Student: The site on this target, a DUF3969 domain-containing protein from Lysinibacillus, is mostly helical and rich in acidic side chains, with nonpolar ones scattered among them. How does a minibinder meet both kinds of chemistry?

The target sequence is: MNKLLLNTTNNEELEKLLLINVIGLIEALKKDLLTIEETEKVLFNPYTMDLLQSKGISKEILEIIHLGTELEDIVSLMPEKLFESLSEIEYESIAQLEQRKAYKFRNKVIESIN

The starting binder is: SREMERIKREKRIRQLRLAIPGVKEKMEARKRAEEEGELSEGEQEEAAEEDAKDVLKLRWHEAELAELLAQ

Structure prediction before any mutation:
């Protein structure tokens, strides 16, 4: 099986990468460059949440990703709330990234491509 | 800031109380469709995948709701 991995050995670096990824996914959703289904494959799914929880990722980041897993339901049940939900996820992600601003990346993010 | 946190908590509780029955209803509807023989073999496989995802999603919803109610 071939896959592209986020190559980090510490949670601070991983958390910054996750937050950057969330922000990018939300902006792509707002511009209709991705579907909600595509973001579920990338990050917003409960399997990823289980994995990240097992690695000790912060509760605040897990809560942000959990909100992302609900976007499919929001579109289906309360479509008028979609933009509010996207904005909430993005706002919280930026706030969490601001808290981590002092940490500087030290490793290559992309290491293996097959 | 405390008032903002209380508002966020109450909003999230309401969201989860709507989401949980919605996920359960989707799972029950899939079960009824399968029991009535209305799904092709391919549709049965897709339904099983969605059901597995919804089971995990429901667990995450219920855990968050319990945590919020305990605050």
């Amino acid at each position: 099986m071939n896959k592209l991995l986020l190559n980090t050995t510490n949670n601070e670096e991983l958390e910054k990468l996750l937050l950057i990824n969330v922000i990018g996914l939300i902006e792509a959703l707002k511009k209709d460059l991705l579907t909600i289904e595509e973001t579920e494959k990338v990050l917003f799914n409960p399997y990823t949440m289980d994995l990240l929880q097992s690695k000790g990722i912060s509760k605040e980041i897990l809560e942000i990703i959990h909100l992302g897993t609900e976007l499919e339901d929001i579109v289906s049940l309360m479509p008028e709330k979609l933009f509010e939900s996207l904005s909430e996820i993005e706002y919280e992600s930026i706030a969490q990234l601001e808290q981590r601003k002092a940490y500087k990346f030290r490793n290559k993010v992309i290491e293996s491509i097959n | 800031s405390r008032e903002m946190e209380r508002i966020k908590r109450e909003k999230r509780i309401r969201q989860l109380r709507l989401a949980i029955p919605g996920v359960k209803e989707k799972m029950e509807a899939r079960k009824r469709a399968e029991e009535e023989g209305e799904l092709s073999e391919g549709e049965q496989e897709e339904a099983a995948e969605e059901d597995a995802k919804d089971v995990l999603k429901l667990r995450w919803h219920e855990a968050e709701l319990a945590e919020l109610l305990a605050q």

Tutor: It begins with two helices facing the site, offering a mix of charged and nonpolar residues. All the structures and binding outcomes here are computed, not measured. Each design is compared with the parent sequence, meaning the best so far, and substitutions are always in the binder.

Student: Binder Lys8 forms a salt bridge with target Glu92, and Lys11 with target Glu84 and Glu88. What happens with alanine in place of Lys8 and leucine in place of Lys11?

Tutor: The design ranks lower and has no reliable placement on the target. Losing positive charge beside an acidic patch may contribute, but neither substitution can be blamed individually.

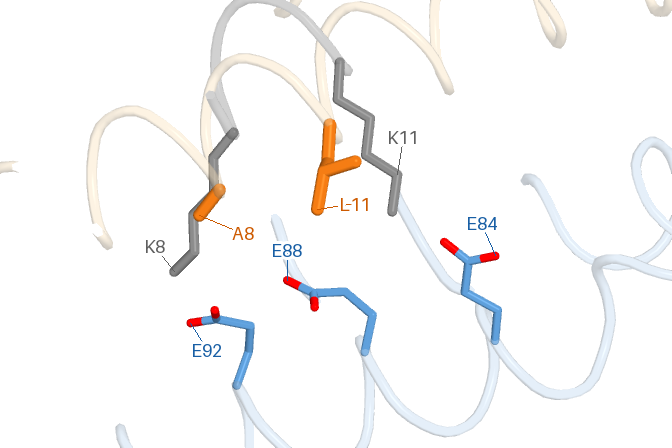
Alanine in place of Lys8 and leucine in place of Lys11 near target Glu84, Glu88 and Glu92, with old side chains gray, new ones orange and target residues blue. These views use one predicted model apiece and draw its polar contacts as dashes; the text follows the consensus of the predictions, so the two can differ.

Student: And leucine in place of Ala19, which makes no consistent contact with the target?

Tutor: That brings a large predicted gain and becomes the parent sequence. Leu19 rests against target Glu70 and Met78, probably filling space that alanine cannot reach. Among other shifts, binder Gln15 and Lys26 gain hydrogen bonds to target Glu70 and Ser76, respectively.

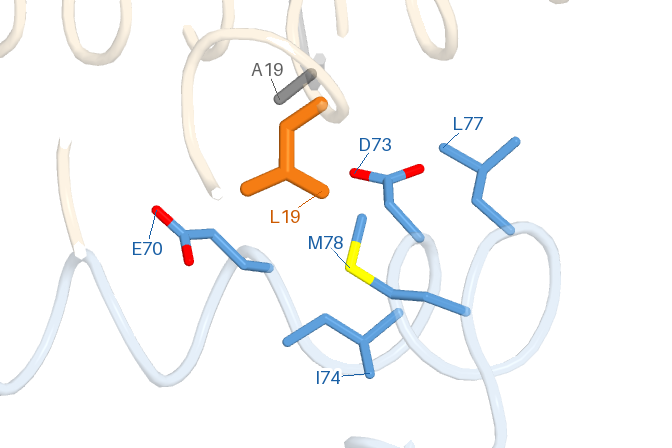
Leucine in place of Ala19, with target Glu70, Asp73 and Met78.

Student: Binder Val23 grazes target Asp73, while Trp60 lies against target Met49, Gln53 and His66 and hydrogen-bonds to Asp50. What about serine in place of Val23 and leucine in place of Trp60?

Tutor: The pair is computed to be strongly unfavorable, and no dependable bound arrangement emerges. Leucine lacks tryptophan's broad ring and hydrogen-bond donor, a plausible cause, though the serine may also matter.

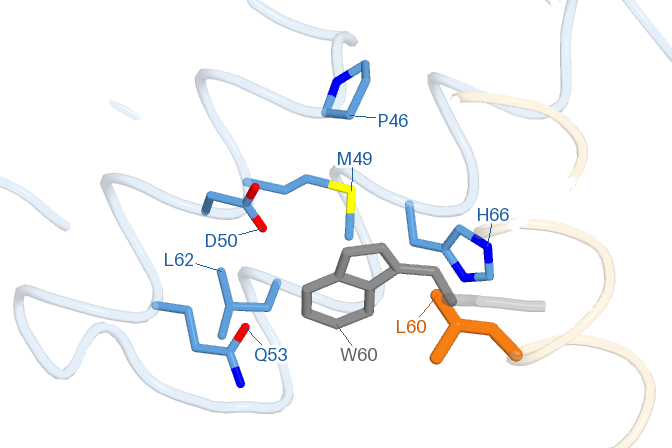
Leucine in place of Trp60, with target Met49, Asp50, Gln53 and His66.

Student: How does arginine fare in place of Lys8, the partner of target Glu92?

Tutor: It ranks about the same, so the parent sequence stays. Arg8 has no lasting target contact, which suggests that this salt bridge contributes little.

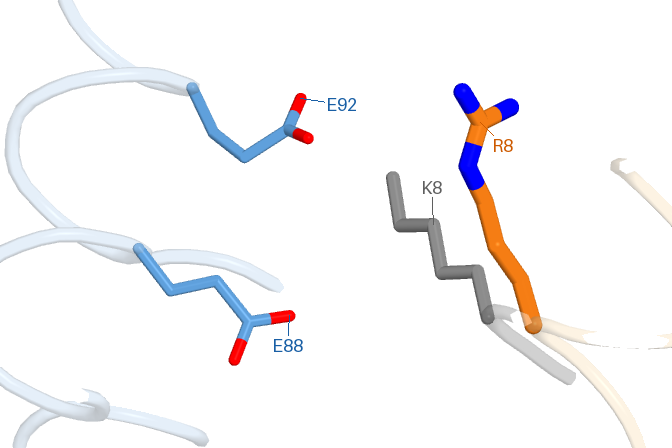
Arginine in place of Lys8, with target Glu88 and Glu92.

Student: What about histidine in place of Trp60, whose ring meets target Met49, Asp50, Gln53 and His66?

Tutor: The predicted loss is large. His60 keeps the hydrogen bond to target Asp50 and still touches Met49 and His66, but no longer Gln53. Binder Gln15 and Lys26 also lose their hydrogen bonds. A donor alone seems insufficient here, and tryptophan's larger surface probably matters.

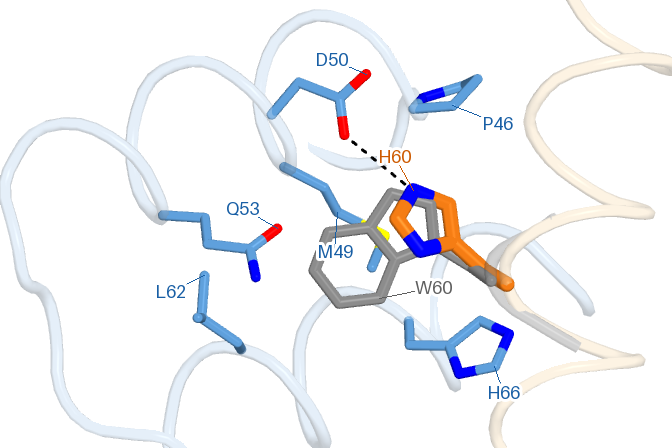
Histidine in place of Trp60, with target Met49, Asp50, Gln53 and His66.

Student: And tyrosine in place of Val23, which only brushes target Asp73?

Tutor: That design ranks far lower. Tyr23 leans on target Asp73 and hydrogen-bonds to it, but binder Gln15 and Leu19 lose target Glu70, and binder Lys26 loses target Ser76. The bulky ring may shift the helix, costing more than its new contacts supply.

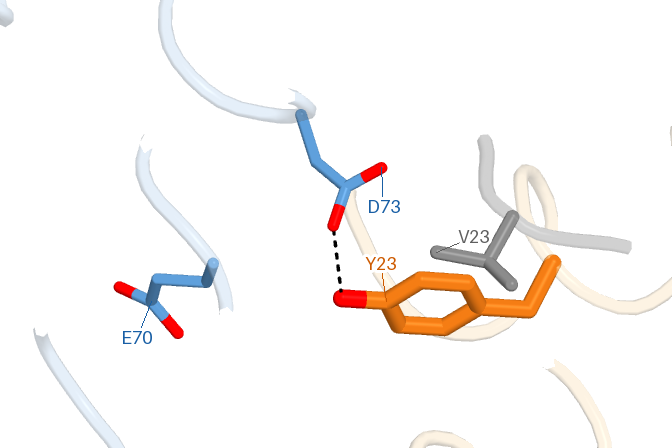
Tyrosine in place of Val23, with target Glu70 and Asp73.

Student: Binder Leu56 sits against target Pro46 and Tyr47. What comes of tryptophan in place of Leu56, together with arginine in place of Lys8, which pairs with target Glu92?

Tutor: A large predicted loss. Trp56 touches target Pro46, Met49 and Thr69 but leaves Tyr47. Binder Arg8 finds no steady partner, and Gln15 and Leu19 lose target Glu70. Since Arg8 alone makes little difference, the likely cause is a tryptophan too large for this spot.

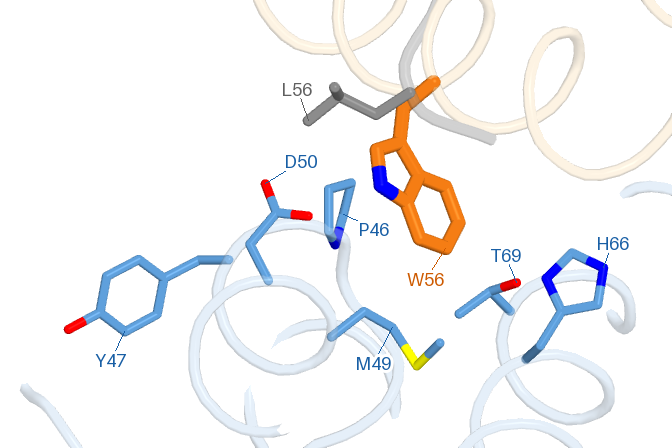
Tryptophan in place of Leu56, with target Pro46, Tyr47, Met49 and Thr69.

Student: Binder Arg12 and Arg59 form salt bridges with target Glu70 and Asp50, respectively. What about valine in place of Arg12 and proline in place of Arg59?

Tutor: This is computed to be very unfavorable. Neither new residue holds a target contact. Besides the missing salt bridges, proline may distort the second helix, since it has no backbone amide hydrogen to donate. These effects cannot be separated here.

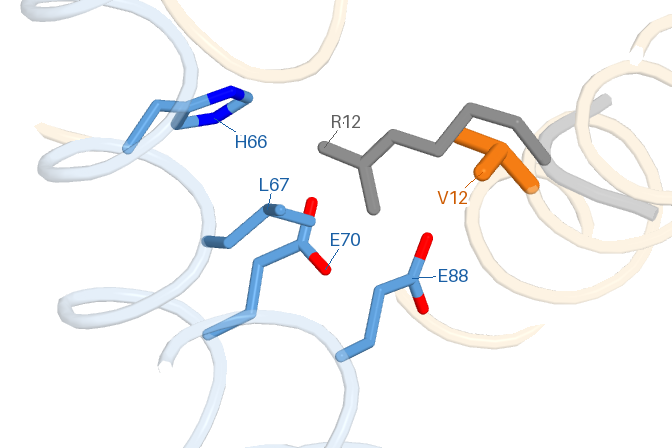
Valine in place of Arg12, with target His66, Leu67 and Glu70.

Student: Binder Lys53 pairs with target Glu40 and touches Pro46 and Tyr47, while binder Glu67 pairs with target Lys59, close to Glu63. How about leucine in place of Lys53 and glutamine in place of Glu67?

Tutor: The design ranks much lower. Leu53 keeps only target Pro46, and Gln67 scarcely reaches target Lys59. The lost charge pairing may be responsible, or leucine may fit poorly, but neither substitution is isolated.

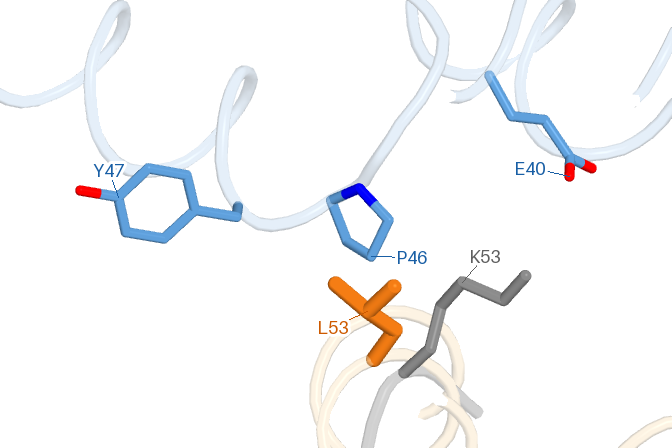
Leucine in place of Lys53, with target Glu40, Pro46 and Tyr47.

Student: Binder Glu64 touches and hydrogen-bonds to target His66, near Glu70. What about arginine in place of Glu64, plus valine in place of Lys53, with its contacts to target Glu40, Pro46 and Tyr47?

Tutor: Together they give a predicted gain, and both join Leu19 in the parent sequence. Val53 touches target Pro46, while Arg64 stays against target His66 and pairs with Glu63. Binder Arg12 gains target Glu63 and Leu67, although binder Arg59 loses its salt bridge. Removing a negative charge from acidic surroundings plausibly helps, but the credit belongs to the pair.

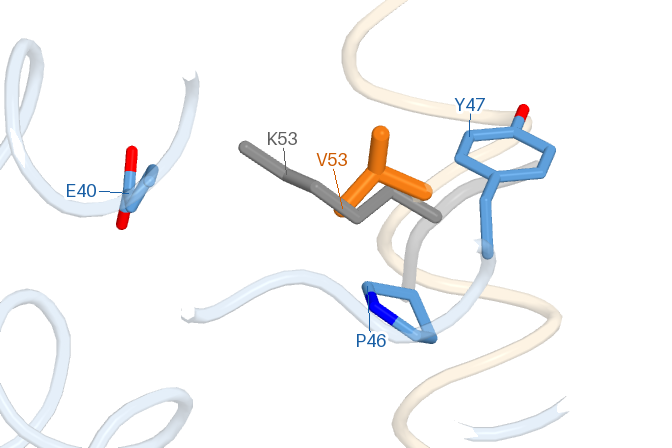
Valine in place of Lys53, with target Glu40, Pro46 and Tyr47.

Student: What does glutamate do in place of Ala52, which just skims target Tyr47?

Tutor: The ranking is essentially unchanged, so alanine stays. Glu52 lies against target Tyr47 and hydrogen-bonds to it. Perhaps the cost of taking water away from a carboxylate offsets that contact.

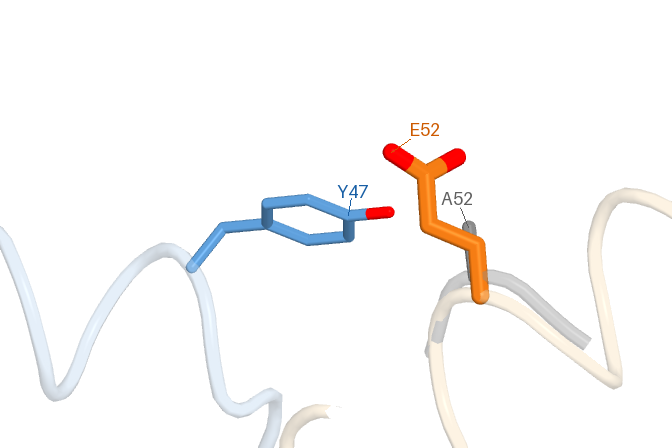
Glutamate in place of Ala52, with target Tyr47.

Student: Binder Arg12 now pairs with target Glu63 and Glu70 and touches Leu67, while binder Leu19 meets target Glu70, Asp73 and Met78. What about methionine in place of Arg12 and isoleucine in place of Leu19?

Tutor: That is computed to be unfavorable. Met12 has no stable contact, and Ile19 keeps target Glu70 and Asp73 but misses Met78. The lost positive charge, isoleucine's different branching, or both could explain it.

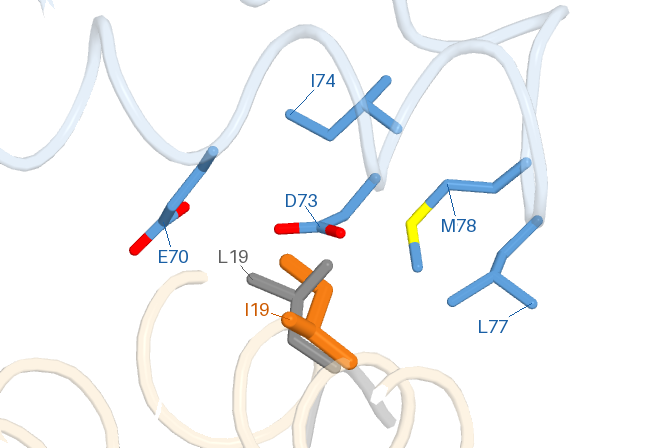
Isoleucine in place of Leu19, with target Glu70, Asp73 and Met78.

Student: Binder Glu34 has no regular target partner, and Arg64 engages target Glu63 and His66. What happens with lysine in place of Glu34 and leucine in place of Arg64?

Tutor: The design ranks about level with the parent sequence, which is kept. Lys34 finds no partner either, and Leu64 still touches target His66. The salt bridge from Arg64 therefore looks dispensable, consistent with the idea that removing glutamate matters more than adding arginine.

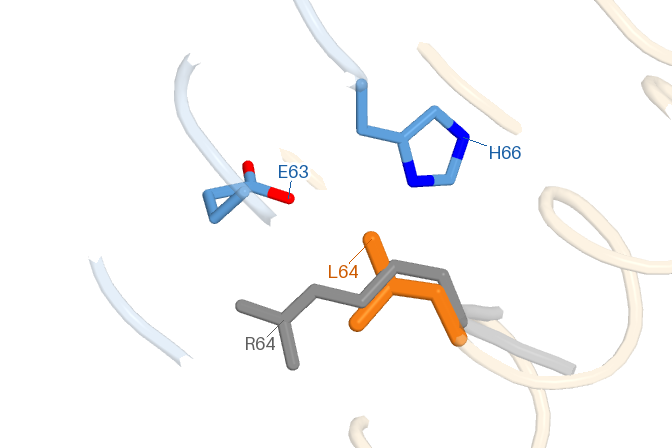
Leucine in place of Arg64, with target Glu63 and His66.

Student: And arginine in place of Glu46, another residue without a persistent target contact?

Tutor: There is no clear predicted gain or loss, and it is not adopted. Arg46 also stays unengaged, so extra positive charge alone seems to offer little.

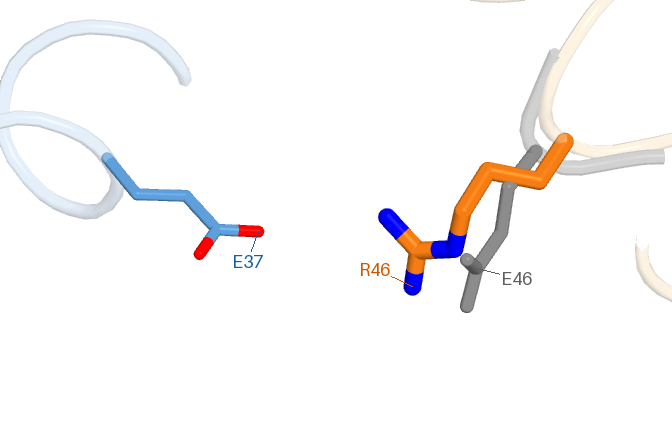
Arginine in place of Glu46, with target Glu37.

Student: Binder Leu16 lightly touches target Glu70, and Leu19 rests on target Glu70, Asp73 and Met78. What about histidine in place of Leu16 and serine in place of Leu19?

Tutor: They bring a large predicted loss, leaving the binder's position uncertain. Small, polar serine probably undoes what leucine supplies at position 19, although the histidine may share the blame.

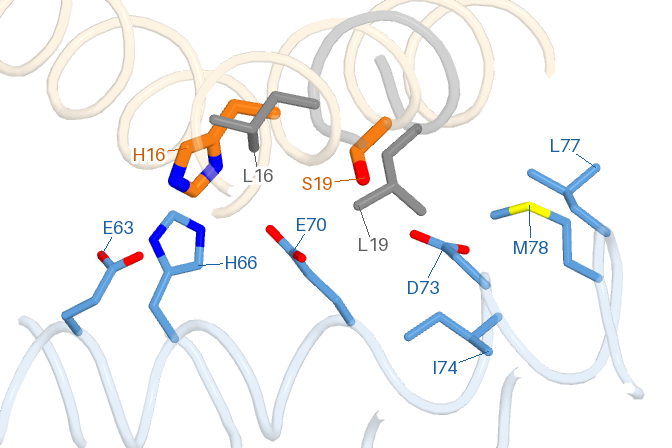
Histidine in place of Leu16 and serine in place of Leu19, with target Glu70, Asp73 and Met78.

Student: How does arginine do in place of Lys11, which bridges to target Glu84 and Glu88?

Tutor: It is computed to be roughly neutral, and lysine stays. Arg11 keeps the charge but holds neither salt bridge, suggesting that they add little.

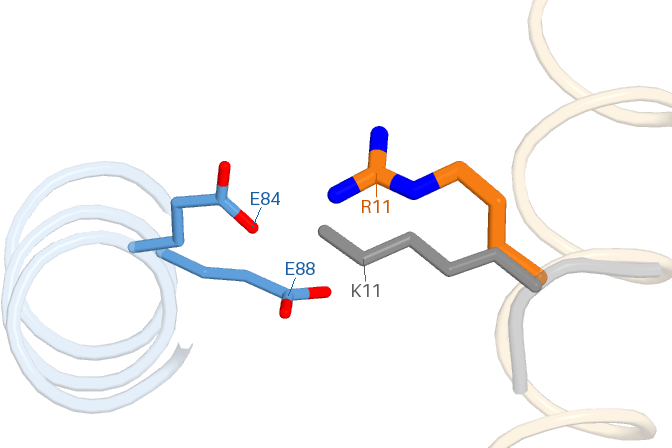
Arginine in place of Lys11, with target Glu84 and Glu88.

Student: And alanine in place of Lys11, beside the same target glutamates?

Tutor: The ranking again hardly moves, and the parent sequence stands. Ala11 has neither the charge nor a steady contact. Salt bridges open to water are often worth little, which may be the case here.

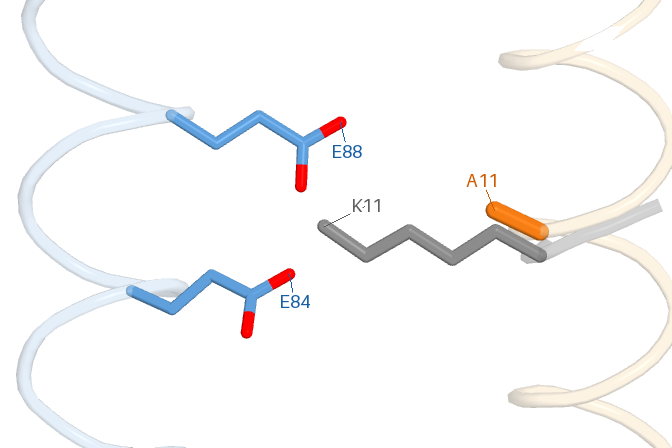
Alanine in place of Lys11, with target Glu84 and Glu88.

Student: What about lysine in place of Glu49, which has no sustained contact with the target?

Tutor: No appreciable change is predicted, so it is not carried forward. Lys49 makes no sustained contact either, which probably explains why reversing the charge does so little.

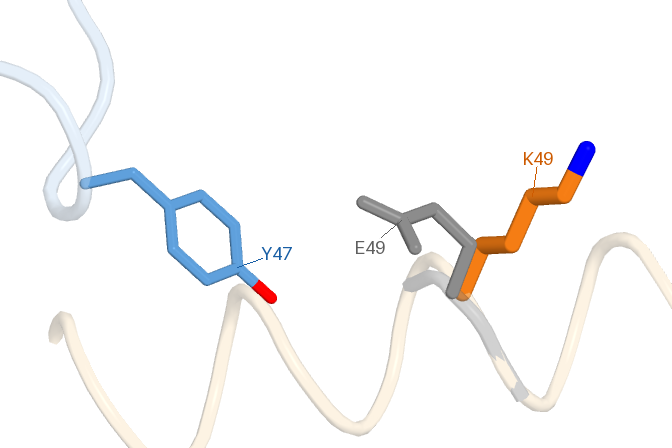
Lysine in place of Glu49, with target Tyr47.

Student: Which design ranks highest overall?

Tutor: The one with leucine in place of Ala19, valine in place of Lys53 and arginine in place of Glu64. It ranks far higher than the start, and its interface is predicted with confidence.

Its sequence is: SREMERIKREKRIRQLRLLIPGVKEKMEARKRAEEEGELSEGEQEEAAEEDAVDVLKLRWHEARLAELLAQ

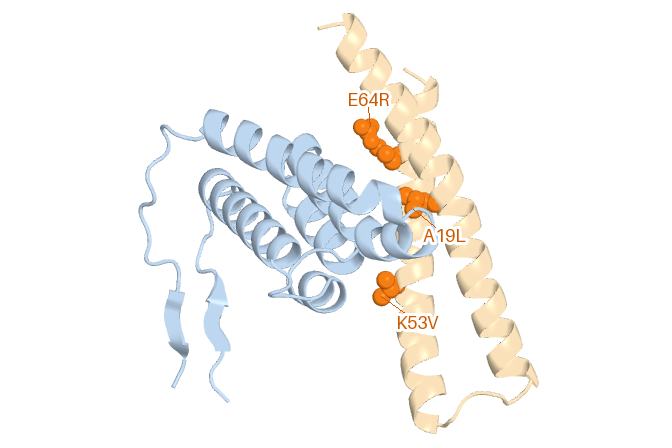
The final complex, with the target pale blue, the binder pale orange and the side chains that differ from the start as orange spheres.

Student: So what does this target want from a binder?

Tutor: The predictions favor well-fitted nonpolar side chains, despite the site's acidity. The clearest cases are binder Leu19, reaching target Glu70, Asp73 and Met78, and binder Trp60, covering target Met49 and Gln53 while hydrogen-bonding to Asp50. Moderate size is favored at binder Val23 and, probably, at Leu56 against target Pro46 and Tyr47.

Around these, the favored design pairs binder Arg12 with target Glu63 and Glu70, and binder Lys26 and Lys57 with target Asp73, though none of the three is changed alone. Paired substitutions support valine at binder position 53 and arginine or leucine, rather than glutamate, at 64. The salt bridges from binder positions 8 and 11 appear individually dispensable, and positive charge at 46 or 49 adds nothing evident.

The predictions argue against shrinking binder residues 19 or 60, putting large rings at 23 or 56, and stripping the charge from 8 and 11 together. Less certainly, they also disfavor giving up Arg12 or Glu67 and placing proline within the second helix.